Interviewer: The target is a bacterial stress-response A/B barrel domain-containing protein.

Target sequence: MLDHYVMFKLKAEYKKDLGEIVKQLKQLQKDVPAIKYSEVLVDQLHGPNSFDVMFHIRVANKETFKKDYMLHPKHIPVQKYIEARVCGIADIDVES

Starting minibinder: MKIKLSKNMSPSERRKAIEEVAMKAAAEGMKLYFDLVDKNGMSKEEAMEEGTAEGIKELRKILKEYKDPELLREAEKEMKKDMRRLARSSF

Predicted complex (target, then binder):
Amino acid sequence: MLDHYVMFKLKAEYKKDLGEIVKQLKQLQKDVPAIKYSEVLVDQLHGPNSFDVMFHIRVANKETFKKDYMLHPKHIPVQKYIEARVCGIADIDVES
Amino acid sequence: MKIKLSKNMSPSERRKAIEEVAMKAAAEGMKLYFDLVDKNGMSKEEAMEEGTAEGIKELRKILKEYKDPELLREAEKEMKKDMRRLARSSF
Repeated sequence: MLDHYVMFKLKAEYKKDLGEIVKQLKQLQKDVPAIKYSEVLVDQLHGPNSFDVMFHIRVANKETFKKDYMLHPKHIPVQKYIEARVCGIADIDVES
Repeated sequence: MKIKLSKNMSPSERRKAIEEVAMKAAAEGMKLYFDLVDKNGMSKEEAMEEGTAEGIKELRKILKEYKDPELLREAEKEMKKDMRRLARSSF
């Protein structure tokens, strides 16, 4: 299995869009069959090093992540939407 | 999924159709890109050239019946933007 963890920090002018981003991320579980498990976490402390949202997905392997998740027709518009609104992104990928 | 195109699209409908066909073609090109990089050890630059050629083939297939060179040109431009974005994405 591959666990993908990604955190987003929104640009100041797009902080108001957090709710829509969370909605779209949660919808991916329903739209992308390759996702075995997903979780959306929203930051509560808002410190100087805080990101705004974390998205965790579990998929079968690295090839599934690239071909069946990243390139899924329901995921590509979500990626485009979020990428336009972030000023920071960090991720870690763990295979088990 | 089949993309719906018509001869009498509004400017808004035309733009949306361009985005949809470009996205589909970009996905096909990126599938080849990932195989060439990850399985064949090809450089990212060379793999992008091959993936772009594959995406263009897909666009020409989708748009063949409409015989609209401007629509094809616009879709190719948008597809290349999508491919560059997807190649650099961690999400």

Designer: All structures and binding outcomes here are computed predictions, not measurements.

Interviewer: What does E28A do to the binder?

Designer: It is predicted to be harmless, but no help. Neither glutamate nor alanine at this position in helix 1 keeps a contact with the target. The starting design remains the parent, the one that new changes are made on and compared with.

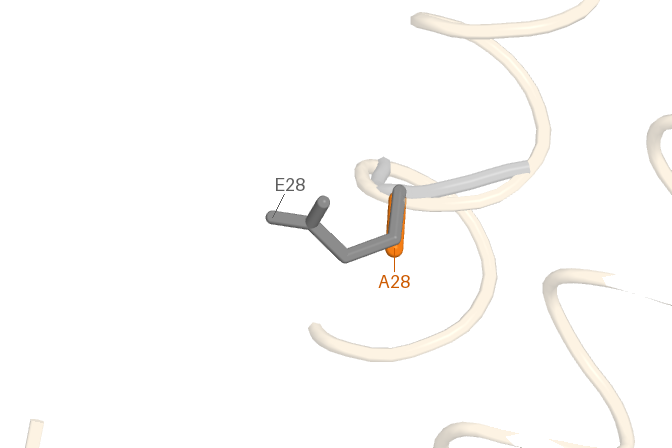
E28A, with no target residue near enough to draw; close-ups show old side chains in gray, new ones in orange and target residues in blue. The close-ups each come from a single predicted structure, whose polar contacts are dashed; some don't hold up in repeat predictions, and the text doesn't count them.

Interviewer: And K57R, in helix 2?

Designer: Predicted binding is about the same. The change preserves the positive charge, and neither side chain engages the target. The parent stays.

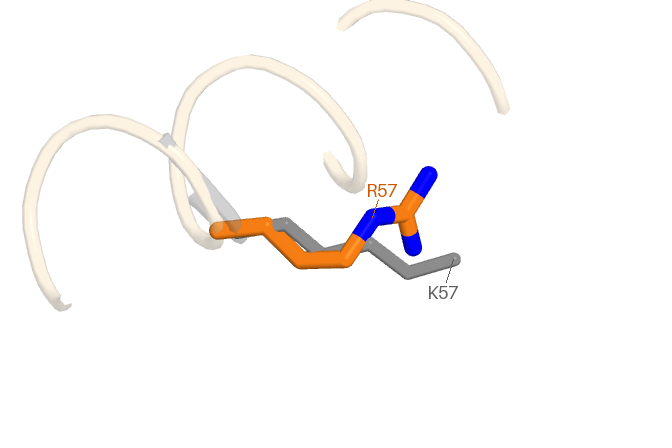
K57R, with no target residue close enough to show.

Interviewer: How about E78I+D82R+L86F, all in helix 3?

Designer: That design ranks lower and is dropped. Ile78 gives up the glutamate's salt bridge to target Lys80. Arg82 reaches target Ile76 and Gln79, but puts a positive charge beside that same lysine. Phe86 keeps the leucine's contact with target Ile76 and adds Leu71, while the binder's Arg85 loses its hydrogen bond to Gln79. The less favorable charges around Lys80 may contribute, though the three changes can't be separated.

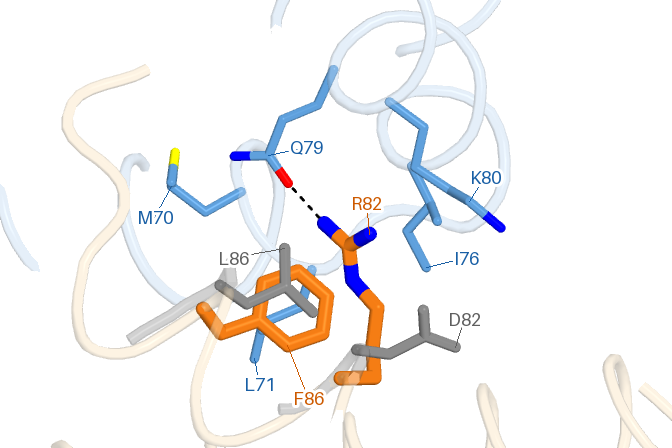
L86F and D82R with target Met70, Leu71, Ile76, Gln79 and Lys80.

Interviewer: What happens with A27G+K39P+R85E?

Designer: Predicted binding is far weaker, and no reliable bound arrangement emerges. In the parent, Ala27 grazes target Leu71 and Ile76, Lys39 pairs with target Glu63, and Arg85 hydrogen-bonds to target Gln79 while lying against Lys80 and Glu83. Glycine and proline both tend to destabilize helices, and glutamate reverses the charge at 85, so any of them could be responsible. None is kept.

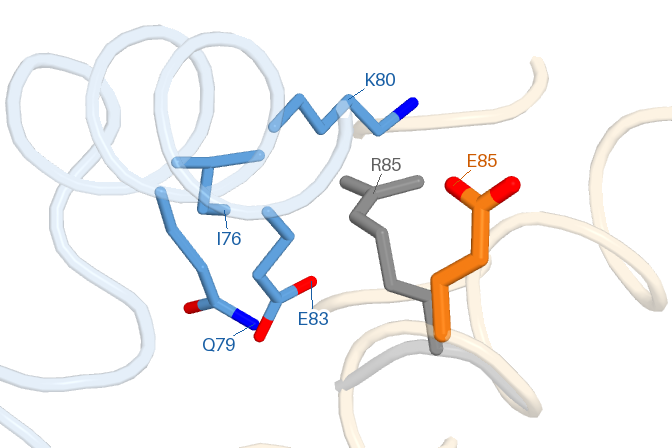
R85E with target Ile76, Gln79, Lys80 and Glu83.

Interviewer: What about A22G+K31S+K67P?

Designer: This combination is predicted to improve binding, and it becomes the parent. The binder's Lys31 rested on target Leu71, whereas the smaller serine only brushes Leu71 and Lys67. Binder positions 22, in helix 1, and 67, in a loop, have no lasting target contact before or after. Removing a positive charge near target Lys67 might help, or proline might stiffen the loop, but the contacts don't account for the gain.

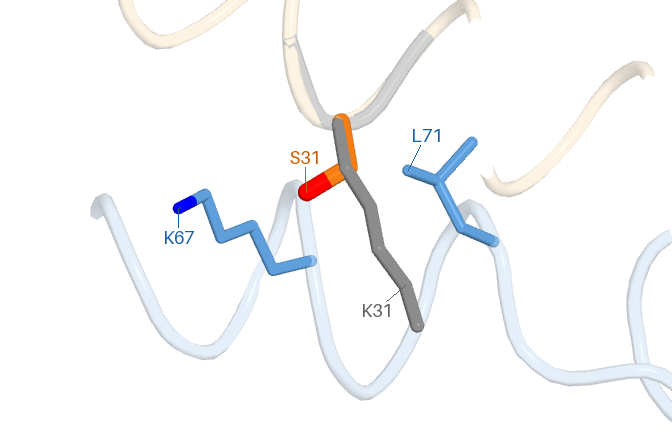
K31S with target Lys67 and Leu71.

Interviewer: How does D35N+R85E+S90T fare?

Designer: It ranks far lower, so the parent stands. Asn35 reduces a salt bridge with target Lys67 to a hydrogen bond. Thr90, in the tail, keeps the serine's hydrogen bonds to target His4 and Asp91. The biggest loss of contact is at 85: the parent's arginine bonds to target Gln79 and forms a salt bridge with Glu83, while glutamate hardly reaches the surface. The binder's Arg88 also loses its bridge to Glu83. That makes R85E a suspect, although it doesn't act alone here.

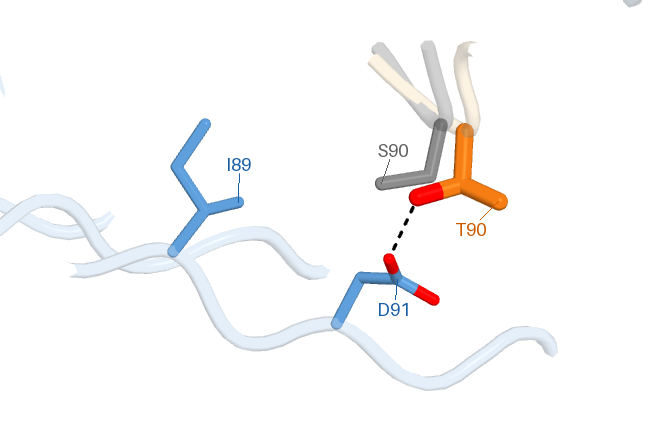
S90T with target Ile89 and Asp91.

Interviewer: And R85Y by itself?

Designer: It is computed to be unfavorable and isn't carried forward. Tyrosine still lies along target Gln79, Lys80 and Glu83, and hydrogen-bonds to Glu83 and to the backbone of the other two. Being neutral, though, it can't form a salt bridge, and the one from binder Arg88 to Glu83 disappears too. I infer that this site favors a positive charge as well as a long side chain.

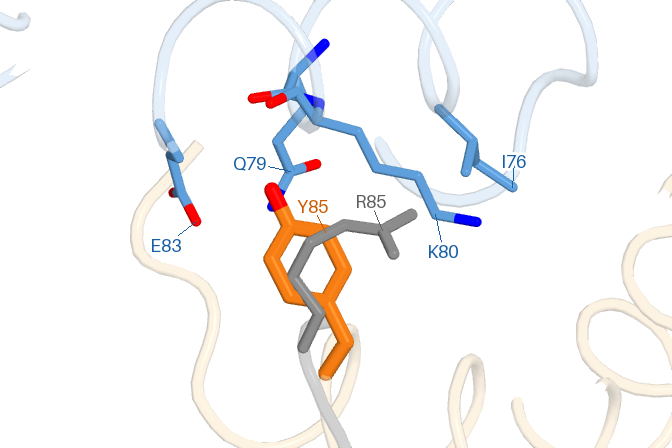
R85Y with target Ile76, Gln79, Lys80 and Glu83.

Interviewer: What comes of M30I+F34W+R85E?

Designer: Predicted binding is much weaker, and the design is set aside. In helix 1, Ile30 touches target Leu71 as methionine did, and Trp34 keeps the phenylalanine's contacts with target Lys66 and Leu71 while adding Met70. Glu85 loses the arginine's interactions and sits near target Glu83, where like charges repel. The binder's Leu86 also slips off target Ile76. The charge reversal is again a plausible cause, but the helix 1 changes may share the blame.

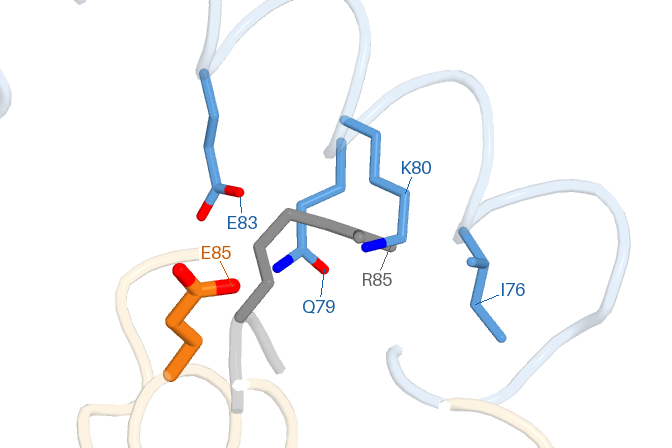
R85E beside target Ile76, Gln79, Lys80 and Glu83.

Interviewer: What is the outcome of M30L+S31E+F91Y?

Designer: It is predicted to impair binding, so the parent is unchanged. Leu30 still meets target Leu71, and Glu31 lies against target Lys67, which serine only skimmed. At the binder's C-terminus, Phe91 occupies a largely hydrophobic site formed by target Val6, Phe8, Ile82 and Ile89, along with Gln79 and Glu83. Tyr91 keeps those contacts and adds hydrogen bonds. Burying its hydroxyl could carry a cost, but the contacts alone don't explain the decline.

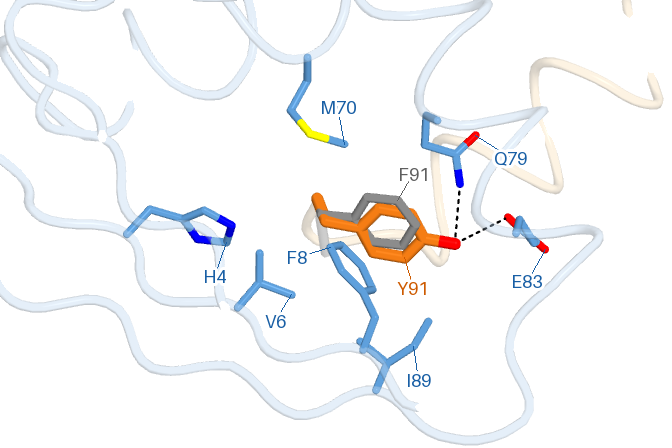
F91Y with target His4, Val6, Phe8, Met70, Gln79, Glu83 and Ile89.

Interviewer: And A27R+D35W+K39L, along helix 1?

Designer: The set is computed to be strongly unfavorable and is discarded. Arg27 reaches further than alanine, touching target Pro73 and Ile76 and bonding to the backbone of Leu71. However, Trp35 abandons the aspartate's salt bridge with target Lys67, and Leu39 touches target Glu63 without the lysine's charge pairing. The binder's Asp38 also stops leaning on target Lys66. Hydrophobic side chains probably suit this charged patch poorly, and the bulky arginine may also disturb the fit.

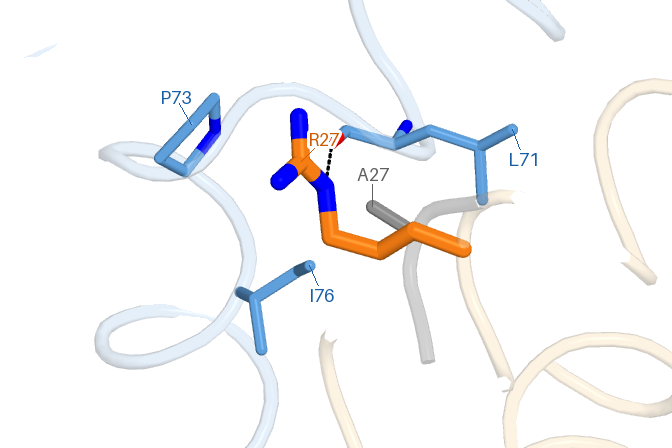
A27R with target Leu71, Pro73 and Ile76.

Interviewer: What does K24Y do?

Designer: Predicted binding is stronger, and this design becomes the parent. Lys24, in helix 1, had no stable contact with the target. Tyrosine settles against target Pro73, while the binder's Met1 loses its contact there. Aromatic rings stack well on proline, so a ring anchored on the helix is probably the better partner. With only one change, the gain can be assigned to this position.

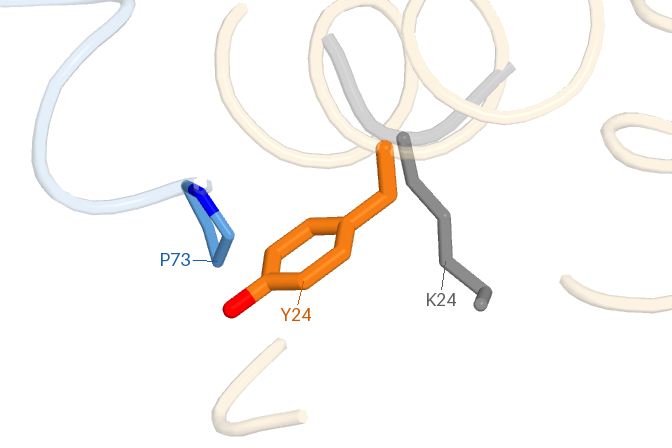
K24Y with target Pro73.

Interviewer: How about I3V+K16E+L71F?

Designer: It ranks higher and takes over as the parent. These binder positions lie in the N-terminal loop, helix 1 and helix 3, and none holds a target contact before or after. The only new feature is that binder Lys2 comes near target Lys74, a like-charge pairing that offers no explanation. The benefit may be indirect, perhaps through the binder's own fold.

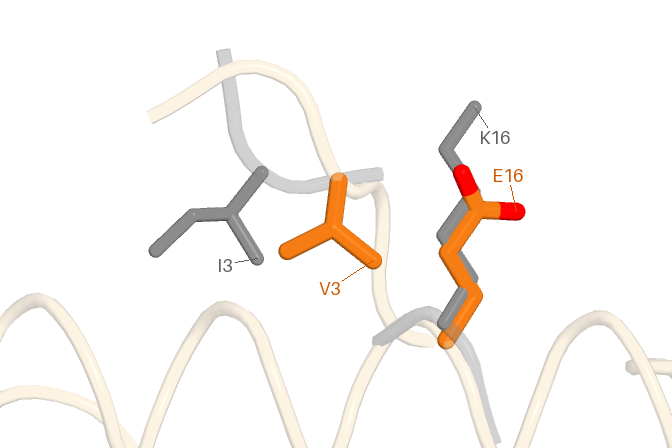
I3V and K16E, with no target residue near enough to appear.

Interviewer: What about K2L+F34E+R85Q?

Designer: It is predicted to be very harmful, with no dependable placement on the target, and is dropped. Leu2 removes the positive charge that lay near target Lys74. Glu34 replaces the ring that covered target Leu71 and Lys66 with a charged group, and Gln85 can't form the arginine's salt bridge to target Glu83. The last two seem the likelier causes, since both alter well-connected residues.

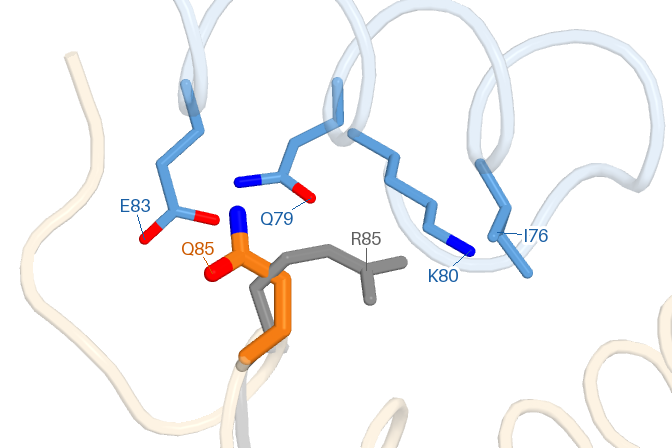
R85Q laid onto the parent's pose, with target Ile76, Gln79, Lys80 and Glu83.

Interviewer: And L86D alone?

Designer: That ranks far below the parent, which stays. Leu86, in helix 3, makes a hydrophobic contact with target Ile76. Aspartate loses it and touches target Leu71 instead. Nearby, binder Arg85 loses its hydrogen bond to target Gln79, and Arg88 its salt bridge to Glu83. The leucine seems to seat this end of the helix, a job for which a short, charged side chain is poorly suited.

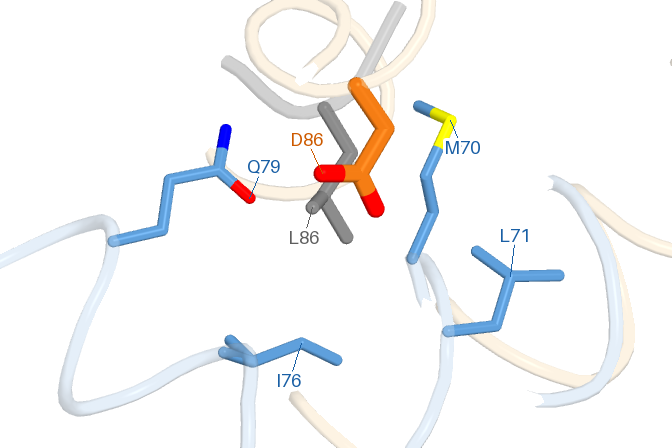
L86D with target Met70, Leu71, Ile76 and Gln79.

Interviewer: What if the change is L86S?

Designer: Predicted binding is again far weaker, so leucine is retained. Serine also loses target Ile76 and only just reaches Leu71, and the bond from binder Arg85 to target Gln79 goes once more. Since serine is neutral, charge can't be the whole explanation for aspartate. The common factor appears to be the loss of leucine's hydrophobic bulk.

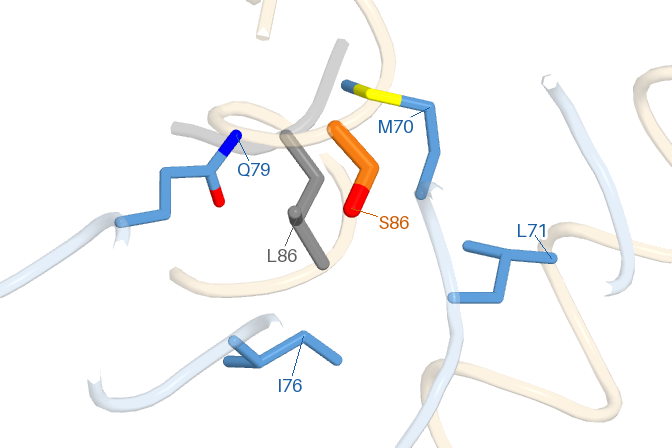
L86S with target Met70, Leu71, Ile76 and Gln79.

Interviewer: How does K2N+S31N+Y66F compare?

Designer: It ranks about level with the parent and isn't adopted. Asn2 removes the like-charge pairing with target Lys74, and Asn31 makes fuller contact with target Lys67 than serine does. Binder position 66, in a loop, stays clear of the target with either ring. Together, these modest adjustments bring no predicted benefit.

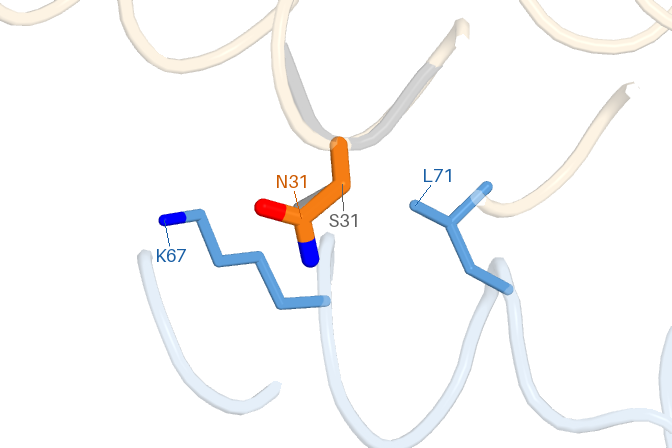
S31N with target Lys67 and Leu71.

Interviewer: And Y24D?

Designer: It is predicted to impair binding, and tyrosine stays. Aspartate loses the contact with target Pro73 and finds no other partner. Lysine made no steady contact here either, which suggests that tyrosine's advantage comes from its ring lying on the proline, rather than from simply removing a positive charge.

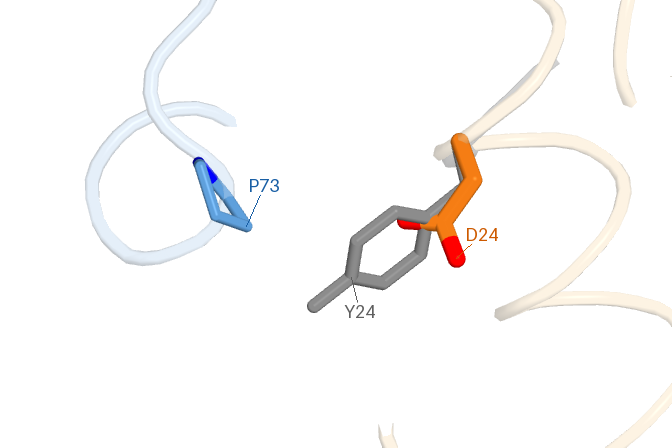
Y24D with target Pro73.

Interviewer: Which design is best overall?

Designer: The one carrying I3V+K16E+A22G+K24Y+K31S+K67P+L71F. It ranks far higher than the start, and its interface is predicted with confidence.

Final sequence: MKVKLSKNMSPSERREAIEEVGMYAAAEGMSLYFDLVDKNGMSKEEAMEEGTAEGIKELRKILKEYPDPEFLREAEKEMKKDMRRLARSSF

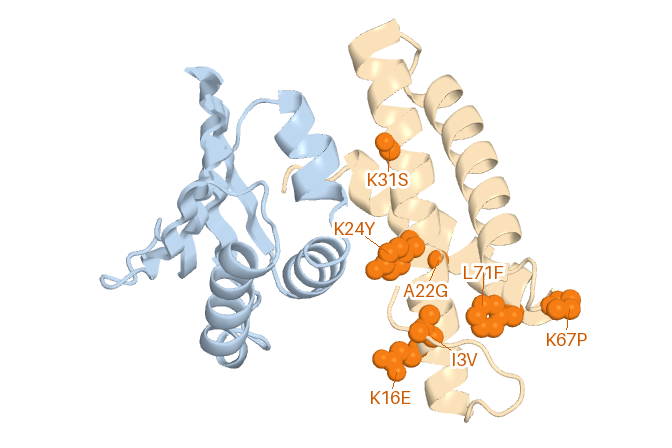
The final complex, with the target in pale blue, the binder in pale orange and the side chains that differ from the start as orange spheres.

Interviewer: What does this target want from a binder?

Designer: The predictions favor hydrophobic coverage of target Leu71, Pro73, Ile76 and Pro77, with complementary charges on either side. The clearest evidence comes from single changes: binder position 24 favors an aromatic ring against Pro73, position 86 a hydrophobic side chain such as leucine against Ile76, and position 85 an arginine that reaches both Gln79 and Glu83.

Other preferences are less certain, resting on modelled contacts and combined changes. The binder's Met23 covers target Pro73, Ile76 and Pro77, Met30 and Phe34 cover Leu71, and Phe91 fills the site around Val6, Phe8, Ile82 and Ile89. Binder Asp35, Asp38, Lys39 and Arg88 pair with target Lys67, Lys66, Glu63 and Glu83, respectively.

The predictions argue against small polar residues at 86, aspartate at 24 and giving up the positive charge at 85, and more tentatively against trading the helix 1 salt bridges for hydrophobic groups. Extra contacts alone don't ensure stronger predicted binding, as several designs that add them rank lower.